The target is the probable endolytic peptidoglycan transglycosylase RlpA from a Bacteroidota bacterium.

Target sequence: MKALLFVFCFFLAMPFEAQRADSIQVGTASFYAGKFEGRKCSSGEIFRQNKLTAAHKTLKFGTWVRVINLRNDSSVIVRINDRLPRSSRRCIDLTKRAAQRLNFLSKGVTKVRIEILKDSLP

Starting nanobody, numbered sequentially rather than by antibody convention: QVQLVESGGGVVQPGRSLRLSCAASGSVNNIIIMGWYRQAPGKQRELVASILVADGSTNYADSVKGRFTISRDNSKNTMYLQMNSLKPEDTAVYYCYALVLETDSDGVDEIYHYWGQGTQVTVSS

The two are predicted to dock like this:
């Protein structure tokens, strides 16, 4: 049947699109509690829930990343300015602003993929 | 707001060079990344090259590595794409792109994407 061959060819073509390939990691994201507003981040910057920033275990401060919520495919761009303990079960902690953009405030956590921004431009 | 104006497109023979320019105006101090995209007829728009404003680090599509060079003149807020050893498959409309972080008076961050109107590059034998 002609339709079946066309569908198969369409799916084969999709793997060759400029897909944002594997990022630096996949893991669990959370967001900062309100009590952190105004405290100093590990970078020396003052933490603000309205900024697009995040804590990460190892990424250099100032690194821009795209964070993709794997539950709903939404994404947000944030700058790393704080540190998570290496023992944390989370890979990234986001500001409230960033978590709102990813639509996971009510759940508190979500599964994410993290990509270096310059390698994953839209 | 940021406005982007491309120039330098044209028609050239294979193996020749072109240099594209993109002048940025408006809220240029908030630009995070600038880049060049291209779109050939019947194809999806693809990233060609990008430059991170903070440290000048660059990224290139595999198809242009070694032939194209992106650069930026911070004093003029102008980005360039030097295109050497041009091939027919480089034929496309080339778009300037900027990623901008704006912070409003309430301290709320927002990301904006700005595009130029495009400049045609045609490489024909």
């Amino acid at each position: 049947m002609k339709a079946l061959l066309f569908v198969f060819c369409f799916f084969l073509a999709m793997p060759f699109e400029a897909q944002r390939a594997d990022s630096i990691q996949v893991g669990t994201a959370s967001f900062y509690a309100g009590k952190f507003e105004g405290r100093k981040c590990s970078s020396g910057e003052i933490f603000r829930q309205n900024k697009l920033t995040a804590a990460h275990k190892t990424l250099k401060f100032g690194t821009w990343v795209r964070v993709i919520n794997l539950r709903n495919d939404s994404s947000v761009i944030v700058r790393i300015n704080d540190r998570l303990p290496r023992s944390s079960r989370r890979c990234i902690d986001l500001t409230k602003r960033a978590a709102q953009r990813l639509n996971f405030l009510s759940k508190g956590v979500t599964k994410v993929r993290i990509e270096i921004l310059k390698d994953s431009l839209p | 707001q940021v406005q982007l104006v491309e120039s330098g497109g044209g028609v050239v023979q294979p193996g020749r060079s072109l240099r594209l320019s993109c002048a940025a105006s408006g809220s240029v101090n908030n630009i995070i990344i600038m880049g060049w995209y291209r779109q050939a007829p019947g194809k999806q728009r693809e990233l060609v090259a990008s430059i991170l404003v903070a440290d000048g680090s660059t990224n290139y599509a595999d198809s242009v590595k070694g032939r194209f060079t992106i650069s930026r003149d911070n004093s003029k807020n102008t980005m360039y794409l030097q295109m050497n050893s041009l091939k027919p498959e480089d034929t496309a409309v080339y778009y300037c792109y900027a990623l901008v972080l704006e912070t409003d008076s309430d301290g709320v961050d927002e990301i904006y994407h700005y595009w130029g109107q495009g400049t045609q590059v045609t490489v024909s034998s």

All structures and binding effects here are computed, and none has been measured.

## Mutant 1: CDR1 and CDR3

Q: The binder's Ile32 packs against target Trp64. Its Asp109 packs against target Lys51 and Leu52, forms a salt bridge with Lys51, and hydrogen-bonds with Asn50, Leu52 and Arg97. Do valine in place of Ile32 and proline in place of Asp109 enhance predicted affinity over the starting design?

A: No, it is greatly diminished, and no reliable complex emerges. Proline lacks both a charge and a backbone NH, which may disrupt that network, though the valine could contribute. The start remains the working design.

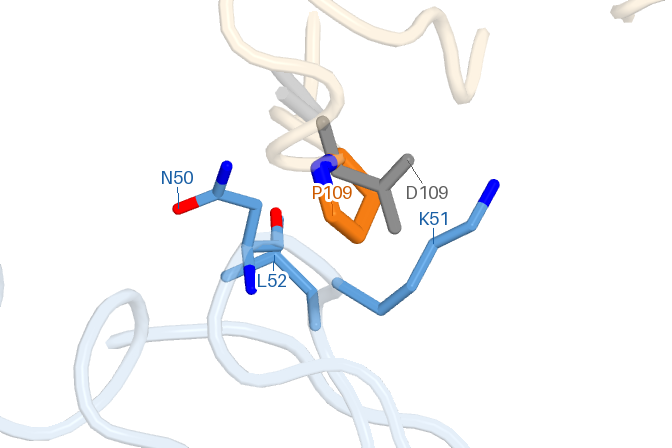
Proline in place of Asp109, overlaid on the earlier pose near target Asn50, Lys51 and Leu52, with the old side chain gray, the new one orange and target residues blue. Dashes in these pictures mark polar contacts in a single prediction; the description keeps to bonds found in a majority of the models.

## Mutant 2: three CDR3 positions

Q: The binder's Asp106 and Gly107 graze target Asn50, Gly107 also brushes Lys51, and Glu110 forms salt bridges with the target's helical Arg97 and Arg101. Would leucine in place of Asp106, isoleucine in place of Gly107 and serine in place of Glu110 change predicted binding?

A: Yes, it is far weaker, with no dependable pose. Serine cannot balance the arginines' charge, a plausible cause, but three mutations share the result. None is kept.

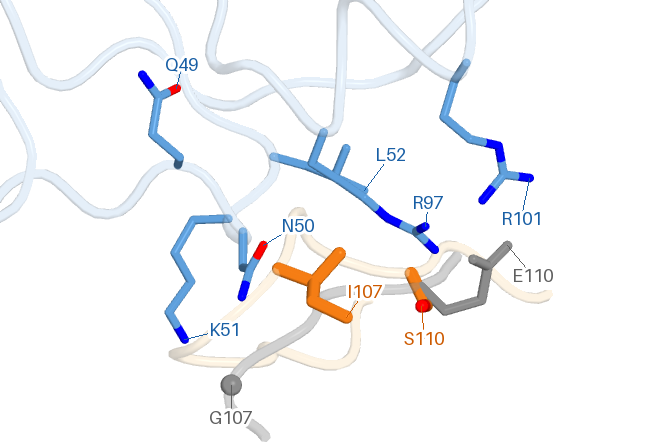
Serine in place of Glu110 and isoleucine in place of Gly107, overlaid on the earlier pose near target Asn50, Lys51, Arg97 and Arg101.

## Mutant 3: positions 57 and 107

Q: The binder's Ser57 lightly touches target Lys118, while Gly107 skims Asn50 and Lys51. What affinity change is expected with histidine in place of Ser57 and tyrosine in place of Gly107?

A: A decrease, so neither is kept. The histidine packs against target Lys118 and the tyrosine against Arg48 and Lys51, but binder Asn59 loses its hydrogen bond to the Lys118 backbone. The added bulk may unsettle the surrounding fit.

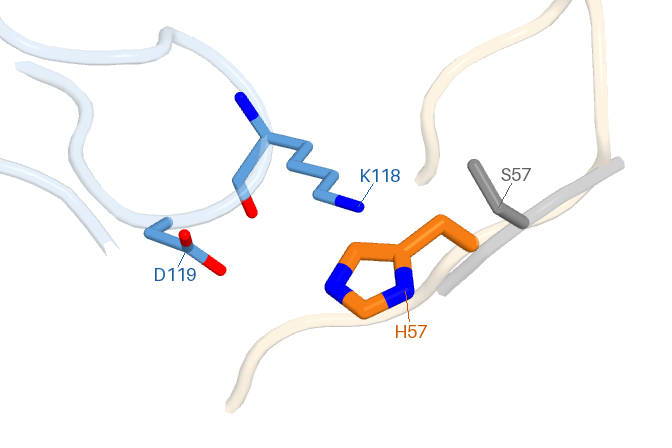
Histidine in place of Ser57, with target Lys118 and Asp119.

## Mutant 4: CDR2 and CDR3

Q: The binder's Leu52 and Ser57 graze target Trp64 and Lys118 respectively, and Val108 packs against Asn50 and Arg97. What do lysine in place of Leu52, lysine in place of Ser57 and isoleucine in place of Val108 do to predicted binding?

A: They impair it severely, leaving no credible complex. Added positive charge near target Lys118 may be repelled, although the isoleucine cannot be excluded. The working design stands.

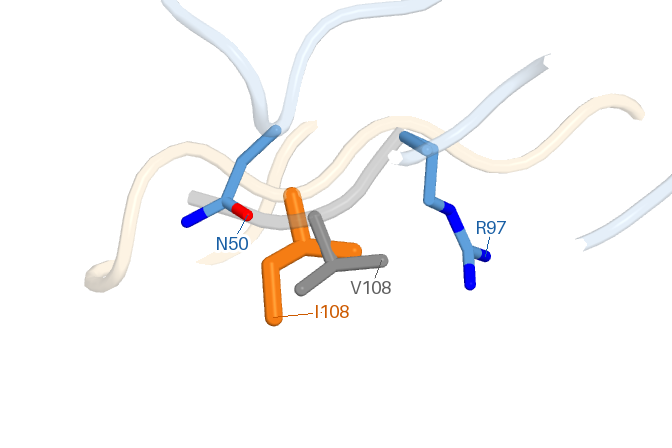
Isoleucine in place of Val108, with target Asn50 and Arg97.

## Mutant 5: position 109

Q: The binder's Asp109 lies along the target loop from Asn50 to Leu52, pairing with Lys51. Does serine in place of Asp109 enhance predicted affinity?

A: No, it is sharply diminished, and the binder finds no convincing pose. Serine retains an ordinary backbone, so this single mutation suggests that the side chain's charge or size matters. Aspartate stays.

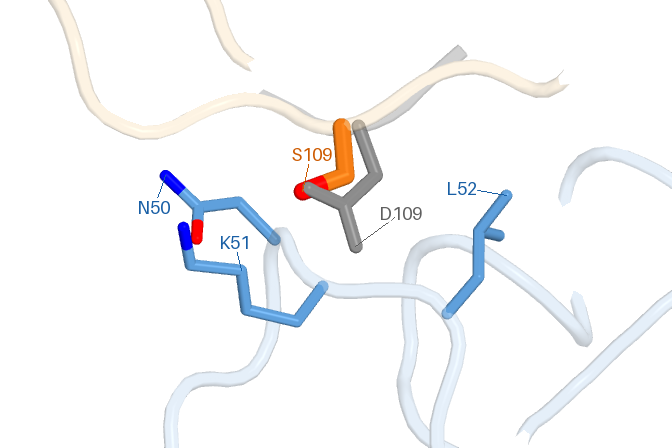
Serine in place of Asp109, with target Asn50, Lys51 and Leu52.

## Mutant 6: positions 50 and 110

Q: The binder's Ser50 brushes target Lys118 and Leu121, and Glu110 pairs with Arg97 and Arg101. Would glutamine in place of Ser50 and aspartate in place of Glu110 alter predicted binding?

A: Yes, it is stronger, and this becomes the working design. Aspartate keeps both salt bridges, while glutamine only grazes target Leu117, Ser120 and Pro122. Binder Ile33 and Tyr37 stop packing against Leu121 and Pro122, and Asn59 loses its bond to Lys118. The contacts do not explain the gain, and neither mutation can take sole credit.

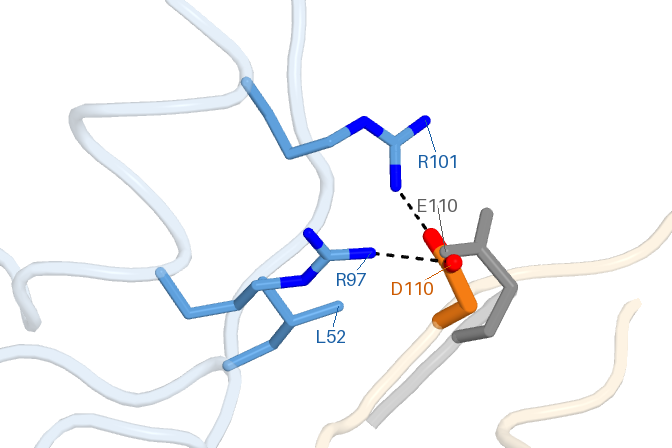
Aspartate in place of Glu110, with target Leu52, Arg97 and Arg101.

## Mutant 7: CDR1 and CDR2

Q: In the working design, binder Ile32 rests on target Trp64 and binder Leu52 on target Lys118. What affinity change is expected with valine in place of Ile32 and asparagine in place of Leu52?

A: A decrease, and both are dropped. Valine still reaches Trp64, and asparagine hydrogen-bonds to the backbone of target Gly62. Binder Ile33 gains packing on Trp64, Gln50 gains it on Lys118, and Leu47 shifts from Leu121 to Lys118. These gains may not repay the hydrophobic surface removed.

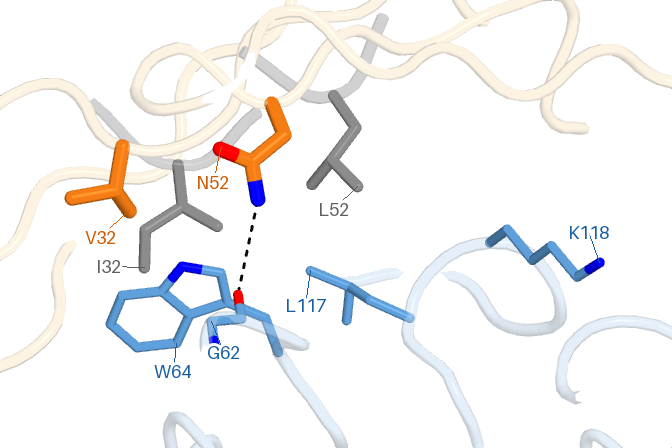
Valine in place of Ile32 and asparagine in place of Leu52, with target Gly62, Trp64, Leu117 and Lys118.

## Mutant 8: position 103

Q: The binder's Thr103, in CDR3, makes only glancing contact with target Lys51. What does tryptophan in place of Thr103 do to predicted binding?

A: It impairs it greatly, and no trustworthy pose remains. The large ring may crowd the target or reshape CDR3, so even a marginal contact position can be sensitive. Threonine stays.

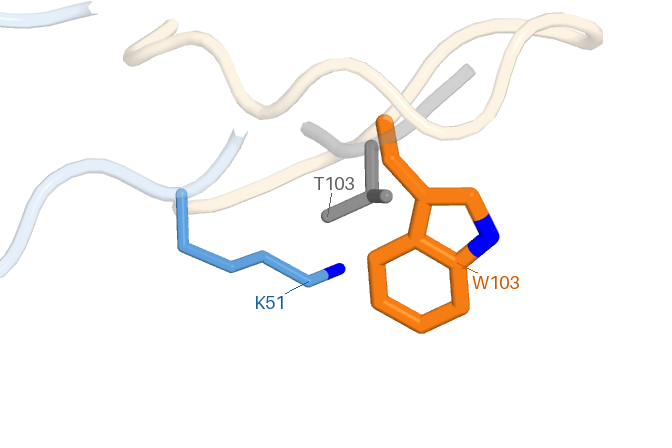
Tryptophan in place of Thr103, with target Lys51.

## Mutant 9: position 109

Q: The binder's Asp109 has its salt bridge to target Lys51 and hydrogen bonds with Asn50, Leu52 and Arg97. Does glutamate in place of Asp109 enhance predicted affinity?

A: Yes, it is enhanced, and glutamate joins the working design. The hydrogen bonds and the packing on Lys51 and Leu52 persist, and the backbone of binder Asp106 gains a bond to target Asn50. The salt bridge disappears, so that pairing seems dispensable. A longer acid may seat the loop better while still suiting the positively charged surroundings.

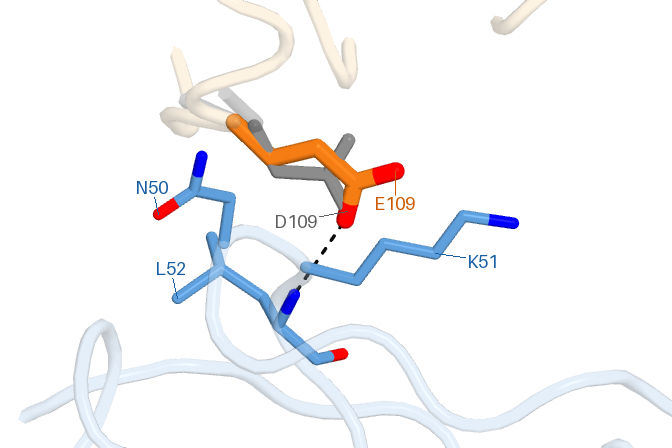
Glutamate in place of Asp109, with target Asn50, Lys51 and Leu52.

## Mutant 10: all three CDRs

Q: The binder's Asn30 has no lasting target contact, Gln50 now hydrogen-bonds to the backbone of target Ser120, and Ile111 packs against target Leu52 and Ile77. Would glycine in place of Asn30, serine in place of Gln50 and threonine in place of Ile111 change predicted binding?

A: Yes, it is stronger, and all three are carried forward. Glycine makes no steady contact, serine grazes Leu121, and threonine keeps only Ile77. Binder Ile33 and Leu99 regain packing on target Leu121 and Leu117. Smaller side chains may let these surfaces settle together, though no mutation is isolated.

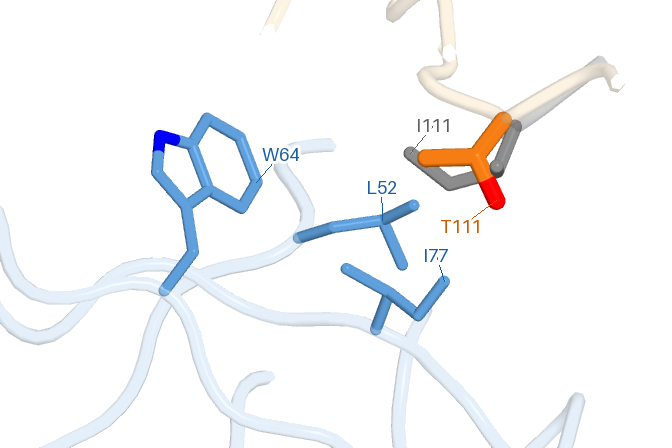
Threonine in place of Ile111, with target Leu52, Trp64 and Ile77.

## Mutant 11: positions 32, 57 and 106

Q: The binder's Ile32 sits on target Trp64, Ser57 now hydrogen-bonds to Lys118, and the Asp106 backbone bonds to Asn50. What affinity change is expected with tyrosine in place of Ile32, methionine in place of Ser57 and arginine in place of Asp106?

A: A large decrease, without a reliable complex. Methionine lacks serine's hydroxyl, tyrosine may crowd Trp64, and arginine brings positive charge toward a basic patch. Any could contribute, and none is kept.

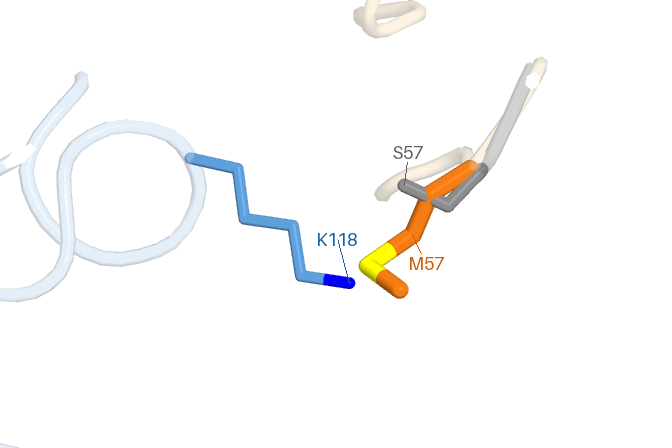
Methionine in place of Ser57, overlaid on the earlier pose near target Lys118.

## Mutant 12: positions 32, 101 and 107

Q: The binder's Ile32 and Leu101 both cover the target's strand residue Trp64, while Gly107 brushes Asn50 and Lys51. What do valine in place of Ile32, glycine in place of Leu101 and alanine in place of Gly107 do to predicted binding?

A: They impair it badly, leaving the pose uncertain. Shrinking both partners of Trp64 probably weakens hydrophobic packing, and alanine may constrain the loop. The working design is unchanged.

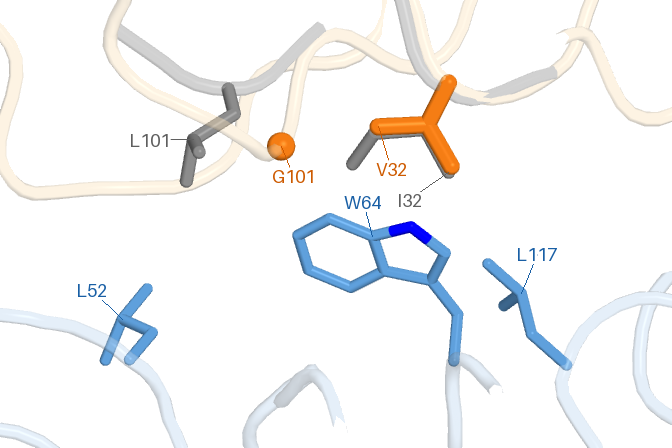
Valine in place of Ile32 and glycine in place of Leu101, overlaid on the earlier pose near target Leu52, Trp64 and Leu117.

## Mutant 13: positions 101, 107 and 110

Q: The binder's Leu101 meets target Trp64, Gly107 skims Asn50 and Lys51, and Asp110 bridges Arg97 and Arg101. Do isoleucine in place of Leu101, serine in place of Gly107 and proline in place of Asp110 enhance predicted affinity?

A: No, it is far lower, with no settled pose, and all are discarded. As in mutant 2, the arginines lose their acidic partner, but both mutants also replace Gly107, so the causes remain entangled.

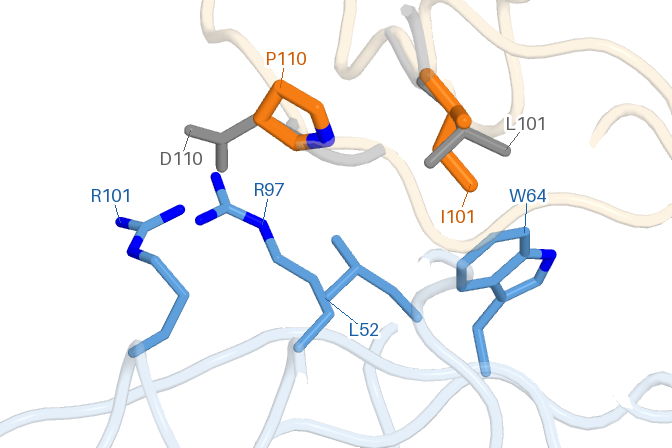
Proline in place of Asp110 and isoleucine in place of Leu101, overlaid on the earlier pose near target Leu52, Trp64, Arg97 and Arg101.

## Mutant 14: positions 29 and 54

Q: Neither the binder's Asn29, in CDR1, nor its Ala54, in CDR2, touches the target consistently. Would serine in place of each alter predicted binding?

A: No, essentially not. Both serines stay out of steady contact, which probably explains the tolerance, although binder Tyr37 gains a hydrogen bond to the backbone of target Pro122. Neither is adopted.

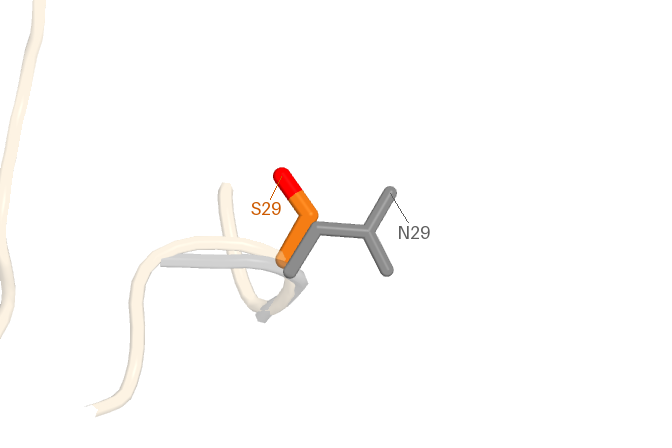
Serine in place of Asn29, with no target residue near enough to draw.

## Mutant 15: positions 50 and 106

Q: The binder's Ser50 grazes target Leu121, and Asp106 bonds through its backbone to Asn50. What affinity change is expected with glycine in place of Ser50 and methionine in place of Asp106?

A: None to speak of, so the working design stays. Glycine still grazes Leu121, while methionine merely brushes Asn50. Binder Tyr37 and Tyr97 gain contacts with target Pro122, and Leu99 loses Leu117. These changes may roughly cancel.

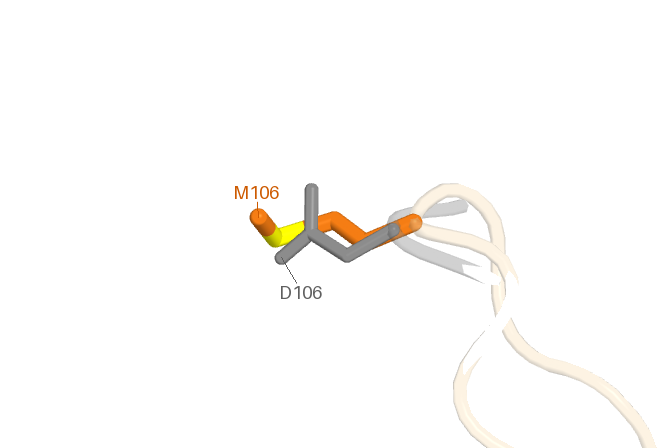
Methionine in place of Asp106, with no target residue near enough to draw.

## Mutant 16: positions 32, 50 and 111

Q: The binder's Ile32 packs against target Trp64, Ser50 brushes Leu121, and Thr111 rests on Ile77. What do leucine in place of Ile32, glutamate in place of Ser50 and proline in place of Thr111 do to predicted binding?

A: They impair it greatly, and the binder docks differently. Leucine lands on target Leu117 and Lys118, glutamate forms a salt bridge with Arg66, and proline packs against Trp64 and Ile77. These contacts apparently cannot replace the original arrangement, which is retained.

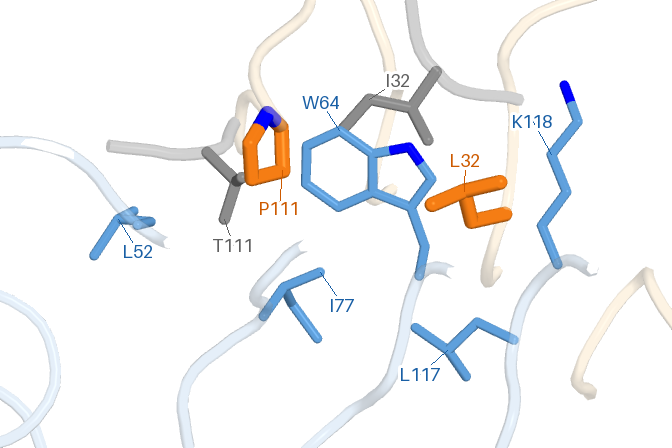
Proline in place of Thr111 and leucine in place of Ile32, with target Trp64, Ile77, Leu117 and Lys118.

## Mutant 17: position 106

Q: The binder's Asp106 hydrogen-bonds to target Asn50 through its backbone. Does serine in place of Asp106 enhance predicted affinity?

A: No, it is comparable. Serine makes the same backbone bond, suggesting that the charge here adds little. Aspartate remains in the working design.

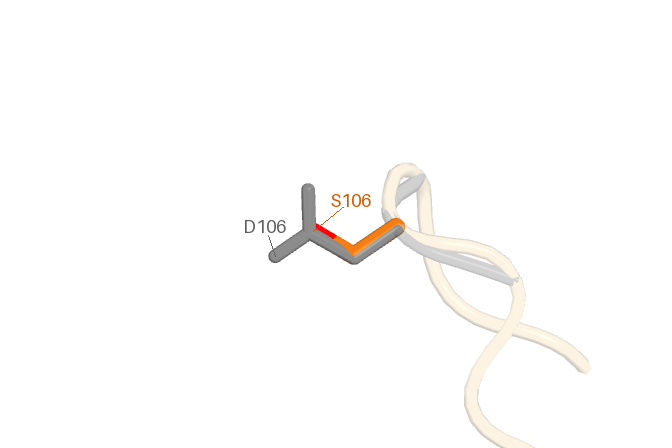
Serine in place of Asp106, with no target residue near enough to draw.

## Mutant 18: positions 33, 109 and 111

Q: The binder's Ile33 packs against target Leu121, Glu109 engages Asn50, Lys51, Leu52 and Arg97, and Thr111 meets Ile77. Would phenylalanine in place of Ile33, tryptophan in place of Glu109 and isoleucine in place of Thr111 change predicted binding?

A: Yes, it is much weaker, with no reliable pose, so none is kept. Earlier working designs accommodated Ile111, which points toward the aromatic residues. Losing the acid at 109 is a likely cause, given mutant 5.

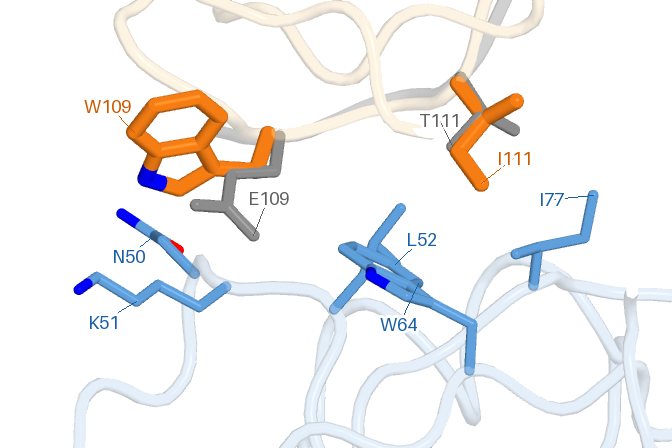
Tryptophan in place of Glu109 and isoleucine in place of Thr111, overlaid on the earlier pose near target Asn50, Lys51, Leu52, Trp64 and Ile77.

## What the predictions favor

The best design overall is mutant 10, with a confidently modelled interface and far better predicted binding than the start. It carries Gly30, Glu109, Asp110 and Thr111, with position 50 back at serine.

Final sequence: QVQLVESGGGVVQPGRSLRLSCAASGSVNGIIIMGWYRQAPGKQRELVASILVADGSTNYADSVKGRFTISRDNSKNTMYLQMNSLKPEDTAVYYCYALVLETDSDGVEDTYHYWGQGTQVTVSS

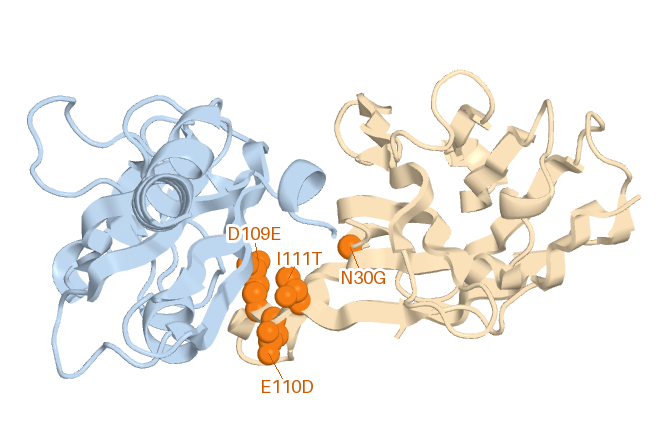
The whole final complex, with the target pale blue, the binder pale orange and side chains that differ from the start as orange spheres.

The predictions favor an acidic CDR3 against the target's basic patch. Binder position 109 does best as glutamate, lying along target Asn50 to Leu52 with Val108 beside it. Position 110 carries an acid, aspartate in the best design, facing Arg97 and Arg101.

They also favor aliphatic side chains on the target's hydrophobic surface: binder Ile32 and Leu101 on Trp64, Leu99 on Ile77 and Leu117, and Ile33 and Leu47 on Leu121. The smaller Thr111 suffices against Ile77, while the polar Ser57 and Asn59 hydrogen-bond with target Lys118.

Binder positions 29, 54 and 106 tolerate serine. The clearest things to avoid are removing the acid at 109 and placing tryptophan at 103. On evidence from combined mutations only, the predictions also disfavor losing the acid at 110, replacing Gly107, enlarging Ser57, adding positive charge and disturbing the packing on target Trp64.